The target was a blue (type 1) copper domain-containing protein from Paenibacillus, possibly a single domain of it: MDPAKFNGTTAASAPAEVKTYRIDIKEFSFGSEPLTVEAGSKVIFTNYDDMKHNAVAVDGSFASPLLAKGESYTVTLDKAGTIDYYCEPHKSFMTGQIIVK

The starting binder was a nanobody of 118 residues: QVQLQESGGGLVQPGGSLRLSCIASGRTSSVGFMGWFRQVPGKERTFVSGIYLSDDSTYYVNSVKGRFTISRDRAKNTVYLQMNSLKPEDTAVYYCAAETANAEDLYWGQGTQVTVSS

Backbone model:
Amino acid sequence: MDPAKFNGTTAASAPAEVKTYRIDIKEFSFGSEPLTVEAGSKVIFTNYDDMKHNAVAVDGSFASPLLAKGESYTVTLDKAGTIDYYCEPHKSFMTGQIIVK
Amino acid sequence: QVQLQESGGGLVQPGGSLRLSCIASGRTSSVGFMGWFRQVPGKERTFVSGIYLSDDSTYYVNSVKGRFTISRDRAKNTVYLQMNSLKPEDTAVYYCAAETANAEDLYWGQGTQVTVSS
């Protein structure tokens, strides 16, 4: 008995590909421009500075541990909206923004 | 709360040197970090160098490592930036900054112009 059964319609379009974006943490900065991504995208933070840094969302949607040089943190961003974030030990001047569409 | 006054900027030829000073006054006991940022017209202010006042650990952006040295005189509440081997791309307004130890407040000086031109 074959449990698999389906009608004769053509295969549905492939699901949208999950995109991966990178934010390089360097020179005590997340970059000067907001990053725009699609809902469901992955964002990888990688620290290139000797000083440890992290990325913490103002709205609480993510909080990385402190990252040593060469360490990375990945987050999946499912909800459309604008996310302001900062580096916790440097929150007065290390800030960034991700726009999720 | 905390007031910062920069000095030491000026016009210098490529390869030259300048020493910036930043005197802090007011509630300086609350300060945990002091540093230098620079700004080119039309661009955001960017980090150059900083010093943590608890242990004197120092940090530099890669473009200035080996050329700039940050230091401080604890008795005078003064932070210095010794800038050697200056390049035209170092031309900017340099701002002293002070952050409280709890990282909740950041204070700025008025800035001092550094111009590196032949």

The site lay in the target's loops, where F28, M51 and F93 offered nonpolar surface among polar neighbors such as E27, D50, H90, K91 and S92. In the starting model, binder F33 and F37 rested on target F93, while binder F47, Y52 and Y59 covered target F28 and M51. CDR3 gathered around target S92, and binder K65 formed a salt bridge with target D50.

Numbering is sequential along each chain and follows no antibody scheme. All structures, and all verdicts on whether a change helped or hurt binding, came from computation rather than experiment.

The first mutant combined F33->Y in CDR1 with E104->H in CDR3, and it ranked far lower than the starting design. Binder F33 had rested on target F93, while E104 had only grazed target K91 and S92. The mutant could not be placed reliably on the target, so there were no new contacts to show which substitution was responsible.

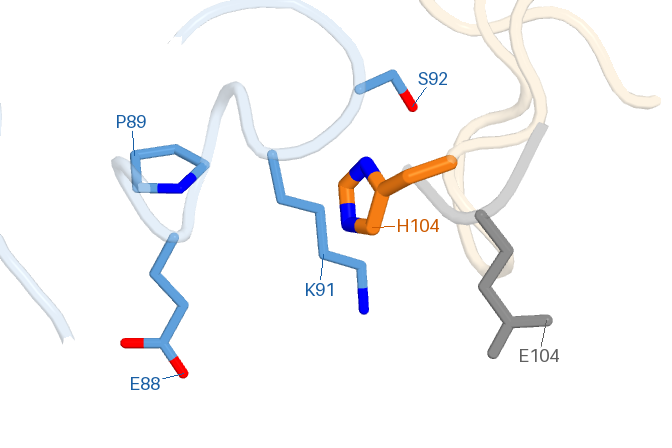
E104->H near target E88, P89, K91 and S92, with the mutant laid onto the earlier pose, the old side chain gray, the new one orange and the target blue. Each close-up shows one of several predicted models, with close polar atoms joined by dashes; a bond that most other predictions lack is treated as absent in the text.

F33->R, made alone, increased predicted affinity. The arginine traded the ring's contact with target F93 for a hydrogen bond to the backbone of target P89. Hydrogen bonds to target H90 and the S92 backbone were lost, but the framework may have compensated: binder F47 reached target F93, V61 met target F28, and N62 bonded to target E27. This mutant became the parent sequence, the best design so far and the basis for further substitutions.

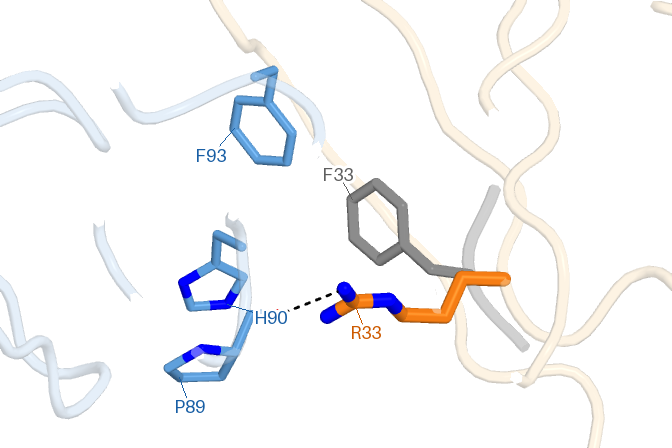
F33->R beside target P89, H90 and F93.

Y59->I in CDR2 was expected to give a weaker binder than the parent sequence. Isoleucine touched target F28 and M51 just as tyrosine had, so the contacts alone did not explain the drop. A broad, flat ring may cover those two side chains better than a short, branched one.

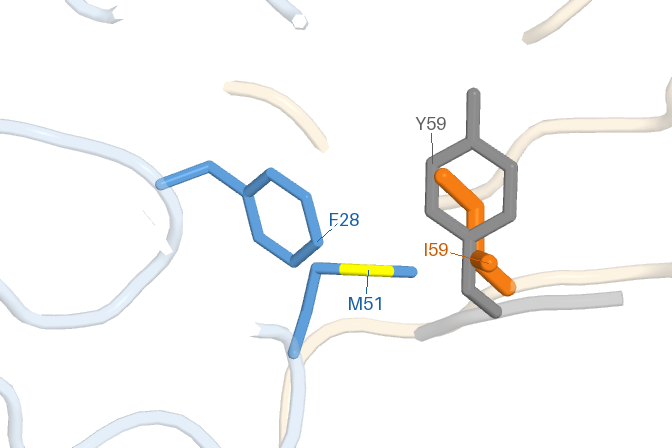
Y59->I against target F28 and M51.

R33->F together with Y52->E in CDR2 ranked higher. The pose shifted, the restored F33 lay against target F28 and F93, and binder E99 gained contacts with target H90, F93 and the S92 backbone. Y52 had lacked a steady partner in the parent sequence, and E52 only brushed target M51 and H90. Yet Y52->E was now the sole difference from the start, which suggested that it helped indirectly, by letting its neighbors settle. This mutant was carried forward.

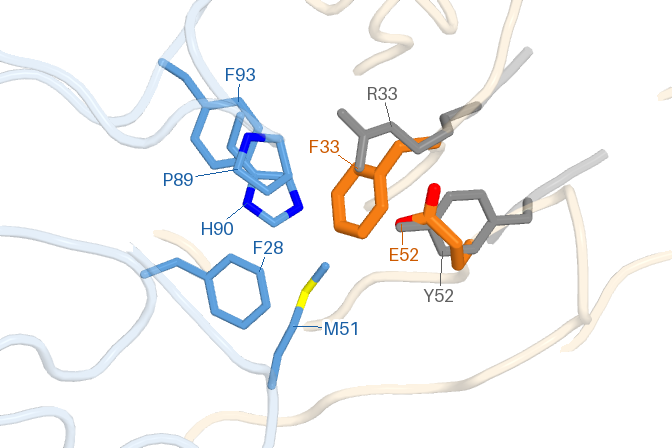
R33->F and Y52->E among target F28, M51, P89, H90 and F93.

Pairing F33->V with D105->T in CDR3 was computed to be highly unfavorable. F33 had bridged target F28 and F93, whereas D105 had hardly reached target S92. Valine may be too short to span the two rings, but no dependable pose emerged to support that idea or to separate the substitutions.

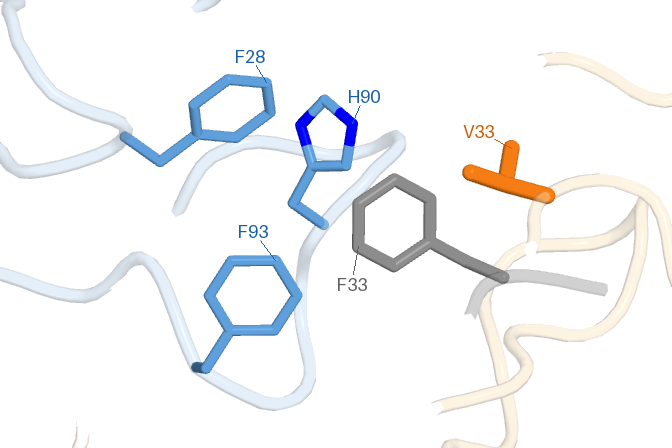
F33->V near target F28, H90 and F93.

With A103->L in CDR3, predicted affinity decreased sharply. The alanine had sat against target K91, its backbone hydrogen-bonded to the backbone of target S92. Leucine lost both interactions and leaned on target P89 instead, while binder F33 and E99 also gave up contacts. A bond between backbones requires the chains to approach closely, and a larger side chain probably prevented that.

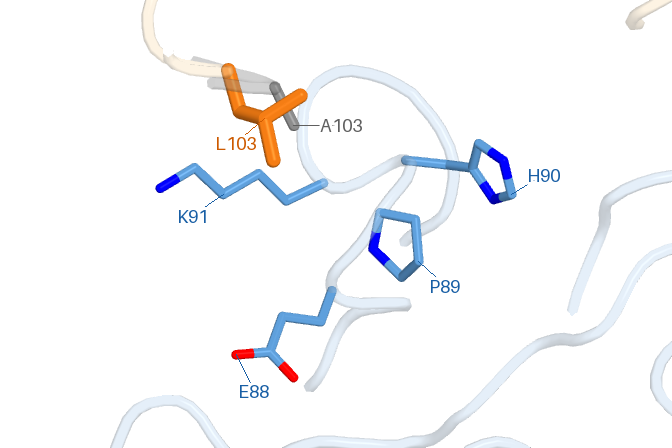
A103->L beside target E88, P89, H90 and K91.

The mutant carrying Y59->W and D105->N ranked lower than the parent sequence. Tryptophan kept target F28 and M51 and also reached target D50, while N105 stayed as marginal as the aspartate had been. However, binder F33 came away from target F28. The larger ring may have gained its extra contact at a neighbor's expense.

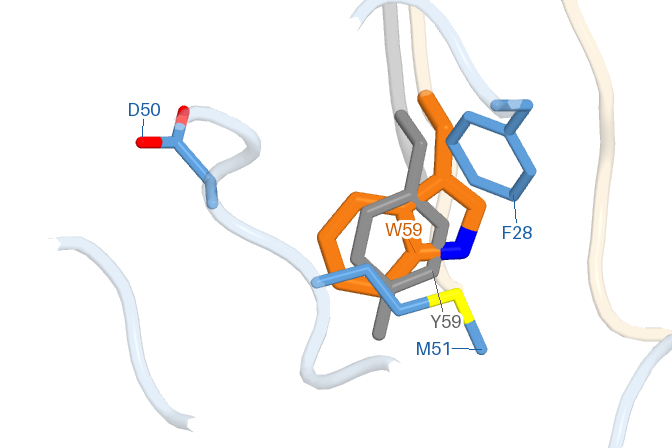
Y59->W against target F28, D50 and M51.

A101->I with L106->I, both in CDR3, was expected to make a stronger binder. Position 101 had no steady target contact before or after, and I106 lay on target S92 and F93 as leucine had. Isoleucine branches close to the backbone, so it might have stiffened the loop or refined the fit, but the contacts did not settle the cause. Both substitutions entered the parent sequence.

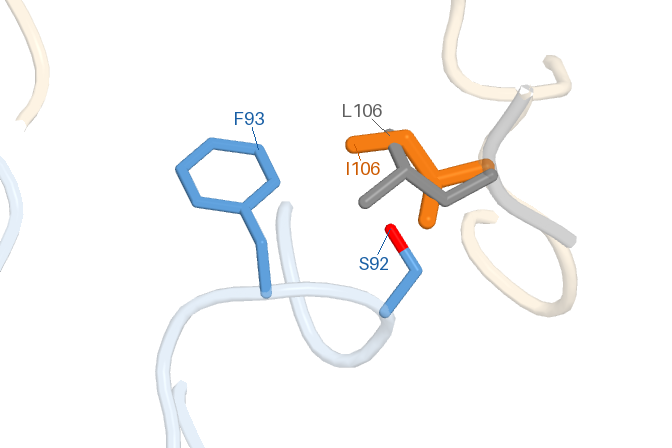
L106->I against target S92 and F93.

E104->D with I106->E ranked far lower. In the parent sequence, E104 both lay along target K91 and formed a salt bridge with it; the shorter aspartate kept only the bridge. E106 still touched target S92 and F93 and added a hydrogen bond to the serine, but placing a charge against a nonpolar ring probably carried a cost in lost hydration. Elsewhere the contacts rearranged, with binder W108 reaching target F93 and Y59 leaving target F28.

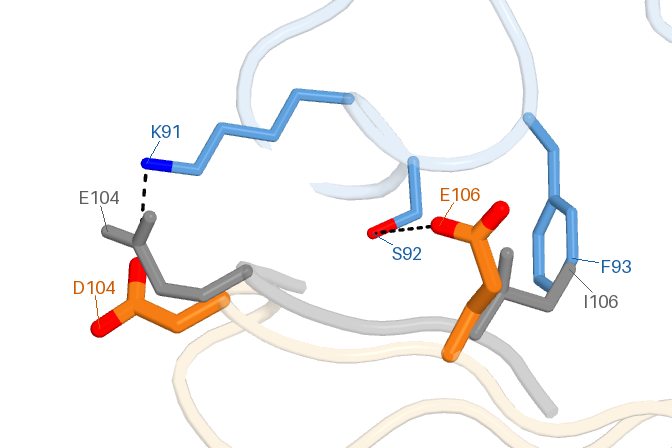
I106->E and E104->D near target K91, S92 and F93.

Predicted affinity decreased greatly with D105->I and I106->T. Position 105 remained at the fringe of target S92. T106 formed hydrogen bonds with that serine but lost the isoleucine's nonpolar contact with target S92 and F93. The new bonds apparently could not replace that packing, although removing the aspartate may also have mattered.

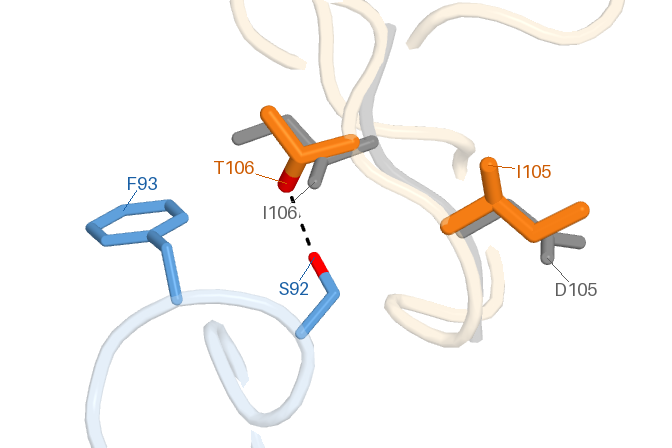
I106->T and D105->I beside target S92 and F93.

Y59->F combined with E104->S was computed to be unfavorable. Phenylalanine, which lacks only the tyrosine's hydroxyl, preserved the contacts with target F28 and M51. Serine scarcely reached target K91 and could not form the salt bridge. The missing charge pair was the more visible loss, but a role for the hydroxyl could not be excluded.

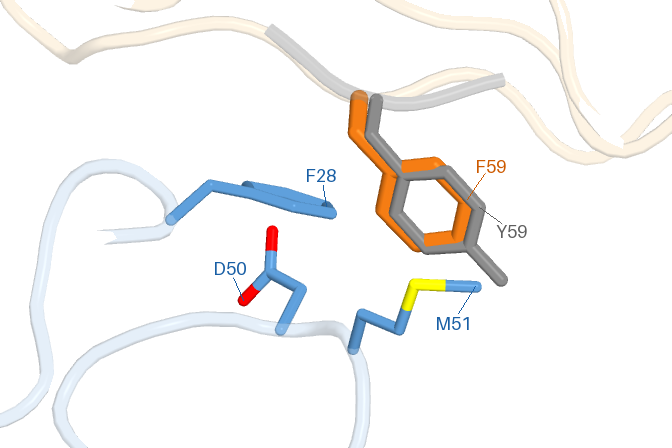
Y59->F near target F28, D50 and M51.

A mutant with E99->R and E104->I, both in CDR3, was expected to be a much weaker binder. E99 had touched target H90, S92 and F93 and bonded to both the side chain and the backbone of the serine. Arginine kept only part of the hold on S92, and I104 let go of target K91. The pose shifted, pulling binder F33 off target F28 and H90. Replacing two acids and adding a positive charge plausibly suited this lysine-bearing loop poorly.

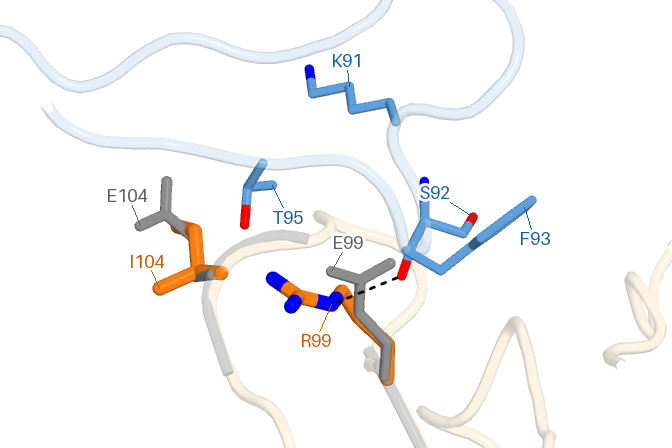
E99->R and E104->I near target K91, S92, F93 and T95, with the old binder laid onto the new pose.

E99->N with A103->H ranked lower. The shorter asparagine retained a hydrogen bond to target S92 but none of the glutamate's wider contacts. H103 left target H90 for P89 and lost the backbone bond to target S92, echoing the earlier leucine and again suggesting little room there. Binder F33 also moved from target H90 and F93 toward M51.

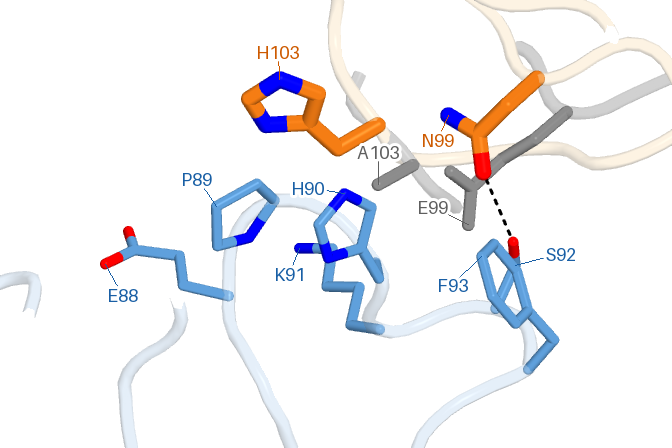
E99->N and A103->H along the target loop from E88 to F93.

N102->R in CDR3, together with E104->Y, was computed to be strongly unfavorable. Neither residue at 102 made steady contact with the target. Y104 settled on target E88 and P89 in place of the salt bridge to K91, and binder F33 lost target H90 and F93. The ring seemed a poor exchange for the charge pair, though the arginine could have contributed.

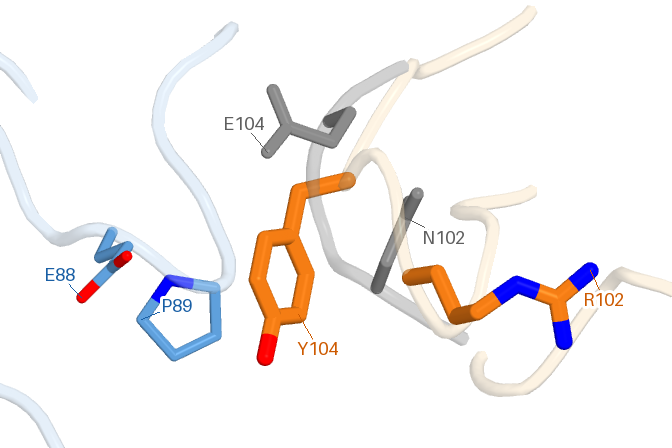
E104->Y and N102->R with target E88 and P89, the old binder laid onto the new pose.

When E99->N was paired with D105->H, predicted affinity decreased. N99 bonded to target S92 and the P89 backbone and touched target F93, but it lacked the glutamate's contacts with target H90 and the S92 backbone. H105 remained peripheral. Binder F33 moved as it had in the other N99 mutant, hinting that the glutamate helped hold that ring in place.

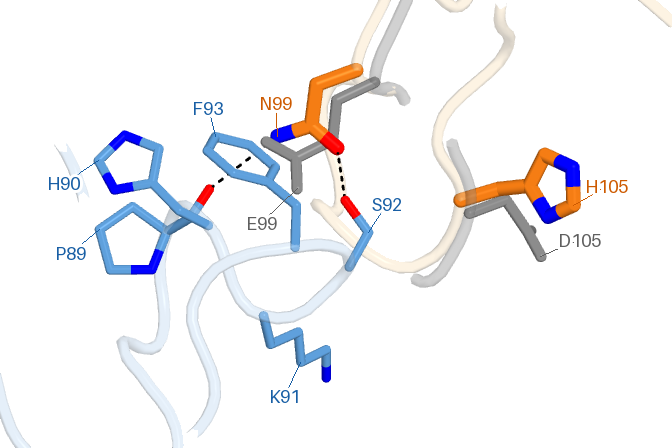
E99->N and D105->H along the target loop from P89 to F93.

E52->V with Y59->D ranked far below the parent sequence. Valine touched target M51, as the glutamate did in that design. D59 kept target F28 and M51 and even bonded to the backbone of target D50 and M51, but it brought a negative charge close to target D49 and D50. Repulsion likely outweighed the new bonds, and the salt bridge from binder E104 to target K91 disappeared as well.

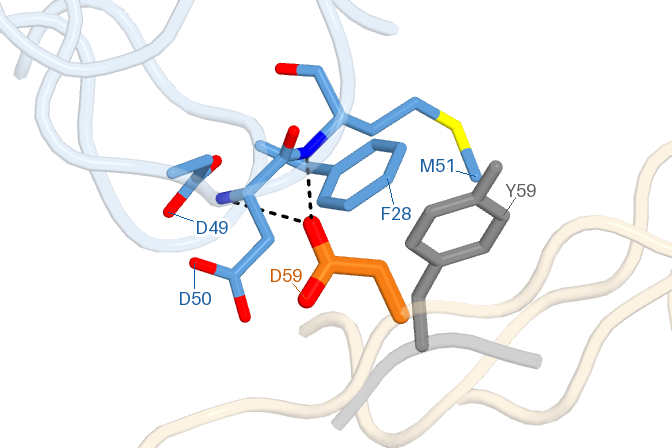
Y59->D among target F28, D49, D50 and M51.

Y59->M and A103->Q together were expected to give a far weaker binder. The flexible methionine kept target F28 and M51 and added target E27 and D49. Glutamine moved from target H90 to K91 and, like the other large residues at 103, lost the backbone bond to target S92. Binder E104 also lost its salt bridge, so the wider reach at 59 apparently did not offset the disruption in CDR3.

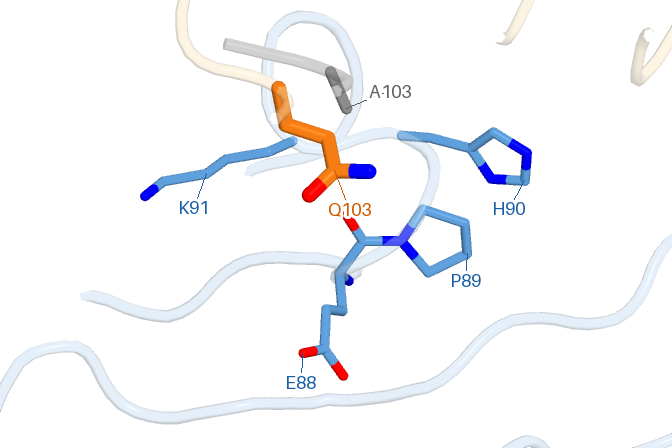
A103->Q beside target E88, P89, H90 and K91.

E52->Y, a return to the starting residue, was computed to be unfavorable. Tyrosine kept the contact with target M51 and added a hydrogen bond to target H90. In exchange, binder F33 lost target F28 and H90, and binder E99 lost target H90 too. This single substitution supported the idea that the bulky ring at 52 got in the way of more useful contacts.

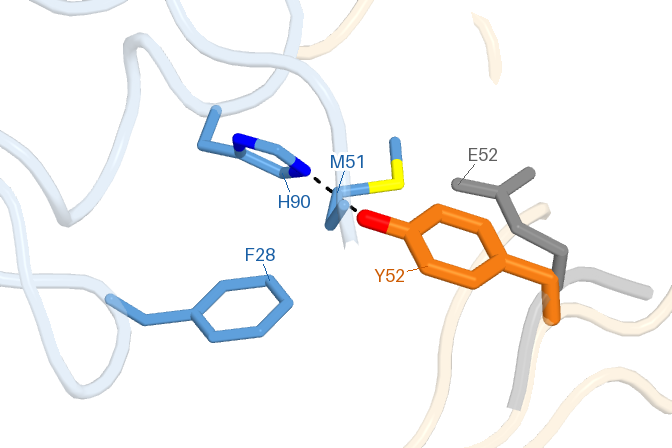
E52->Y near target F28, M51 and H90.

D105->V with I106->V brought a large decrease in predicted affinity. Position 105 still only skimmed target S92. V106, one carbon smaller than isoleucine, lost target F93 and hardly reached S92, while binder A103 lost target H90 and its backbone bond to the serine. Nonpolar character alone seemed insufficient at 106, although that substitution was not tested by itself.

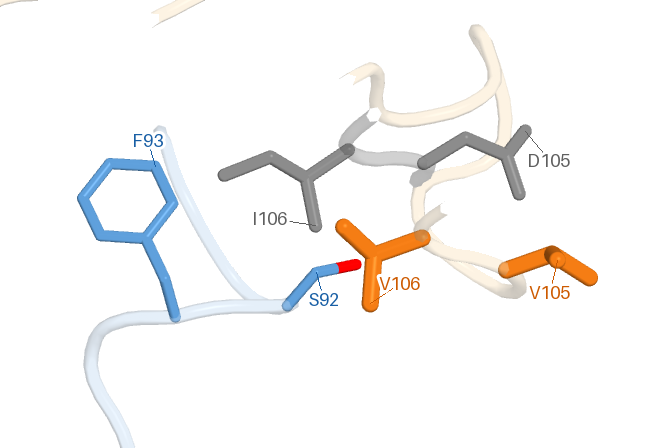
I106->V and D105->V beside target S92 and F93.

The best design overall carried Y52->E, A101->I and L106->I. It ranked far higher than the start, and its interface was modelled with moderate confidence. Its sequence was: QVQLQESGGGLVQPGGSLRLSCIASGRTSSVGFMGWFRQVPGKERTFVSGIELSDDSTYYVNSVKGRFTISRDRAKNTVYLQMNSLKPEDTAVYYCAAETINAEDIYWGQGTQVTVSS

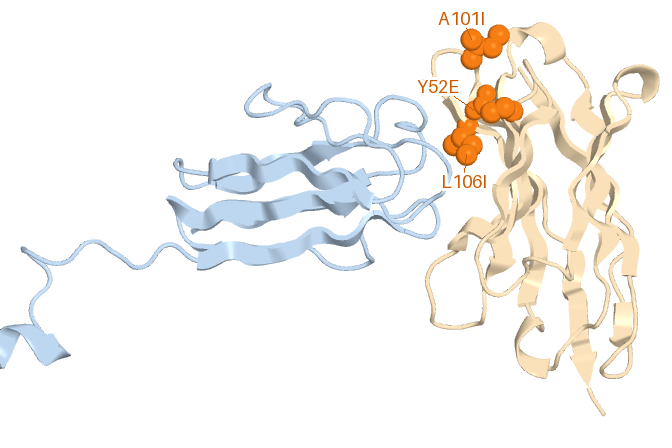
The whole final complex, with the target pale blue, the binder pale orange and the side chains changed by Y52->E, A101->I and L106->I as orange spheres.

Taken together, the predictions favored a binder that met target F28, M51 and F93 with aromatic rings, supplied by F33, F37, F47 and Y59. Arginine at binder position 33 outranked phenylalanine when 52 was tyrosine, but F33 with E52 ranked higher still. Around target S92, they favored a glutamate at binder position 99 for hydrogen bonding, a small alanine at 103 that let the backbones pair, and a nonpolar side chain of isoleucine's size at 106, whose gain came jointly with I101. Complementary charges completed the modelled interface, binder E104 with target K91 and binder K65 with target D50.

The predictions argued against bulk at binder position 103, tyrosine at 52 and isoleucine at 59. With less certainty, because the substitutions came in pairs, they also disfavored an acid at 59, a small or polar residue at 106, and replacement of E99 or E104. Several lower-ranked mutants gained a hydrogen bond or a contact, so on this target a new interaction had to be weighed against those it displaced.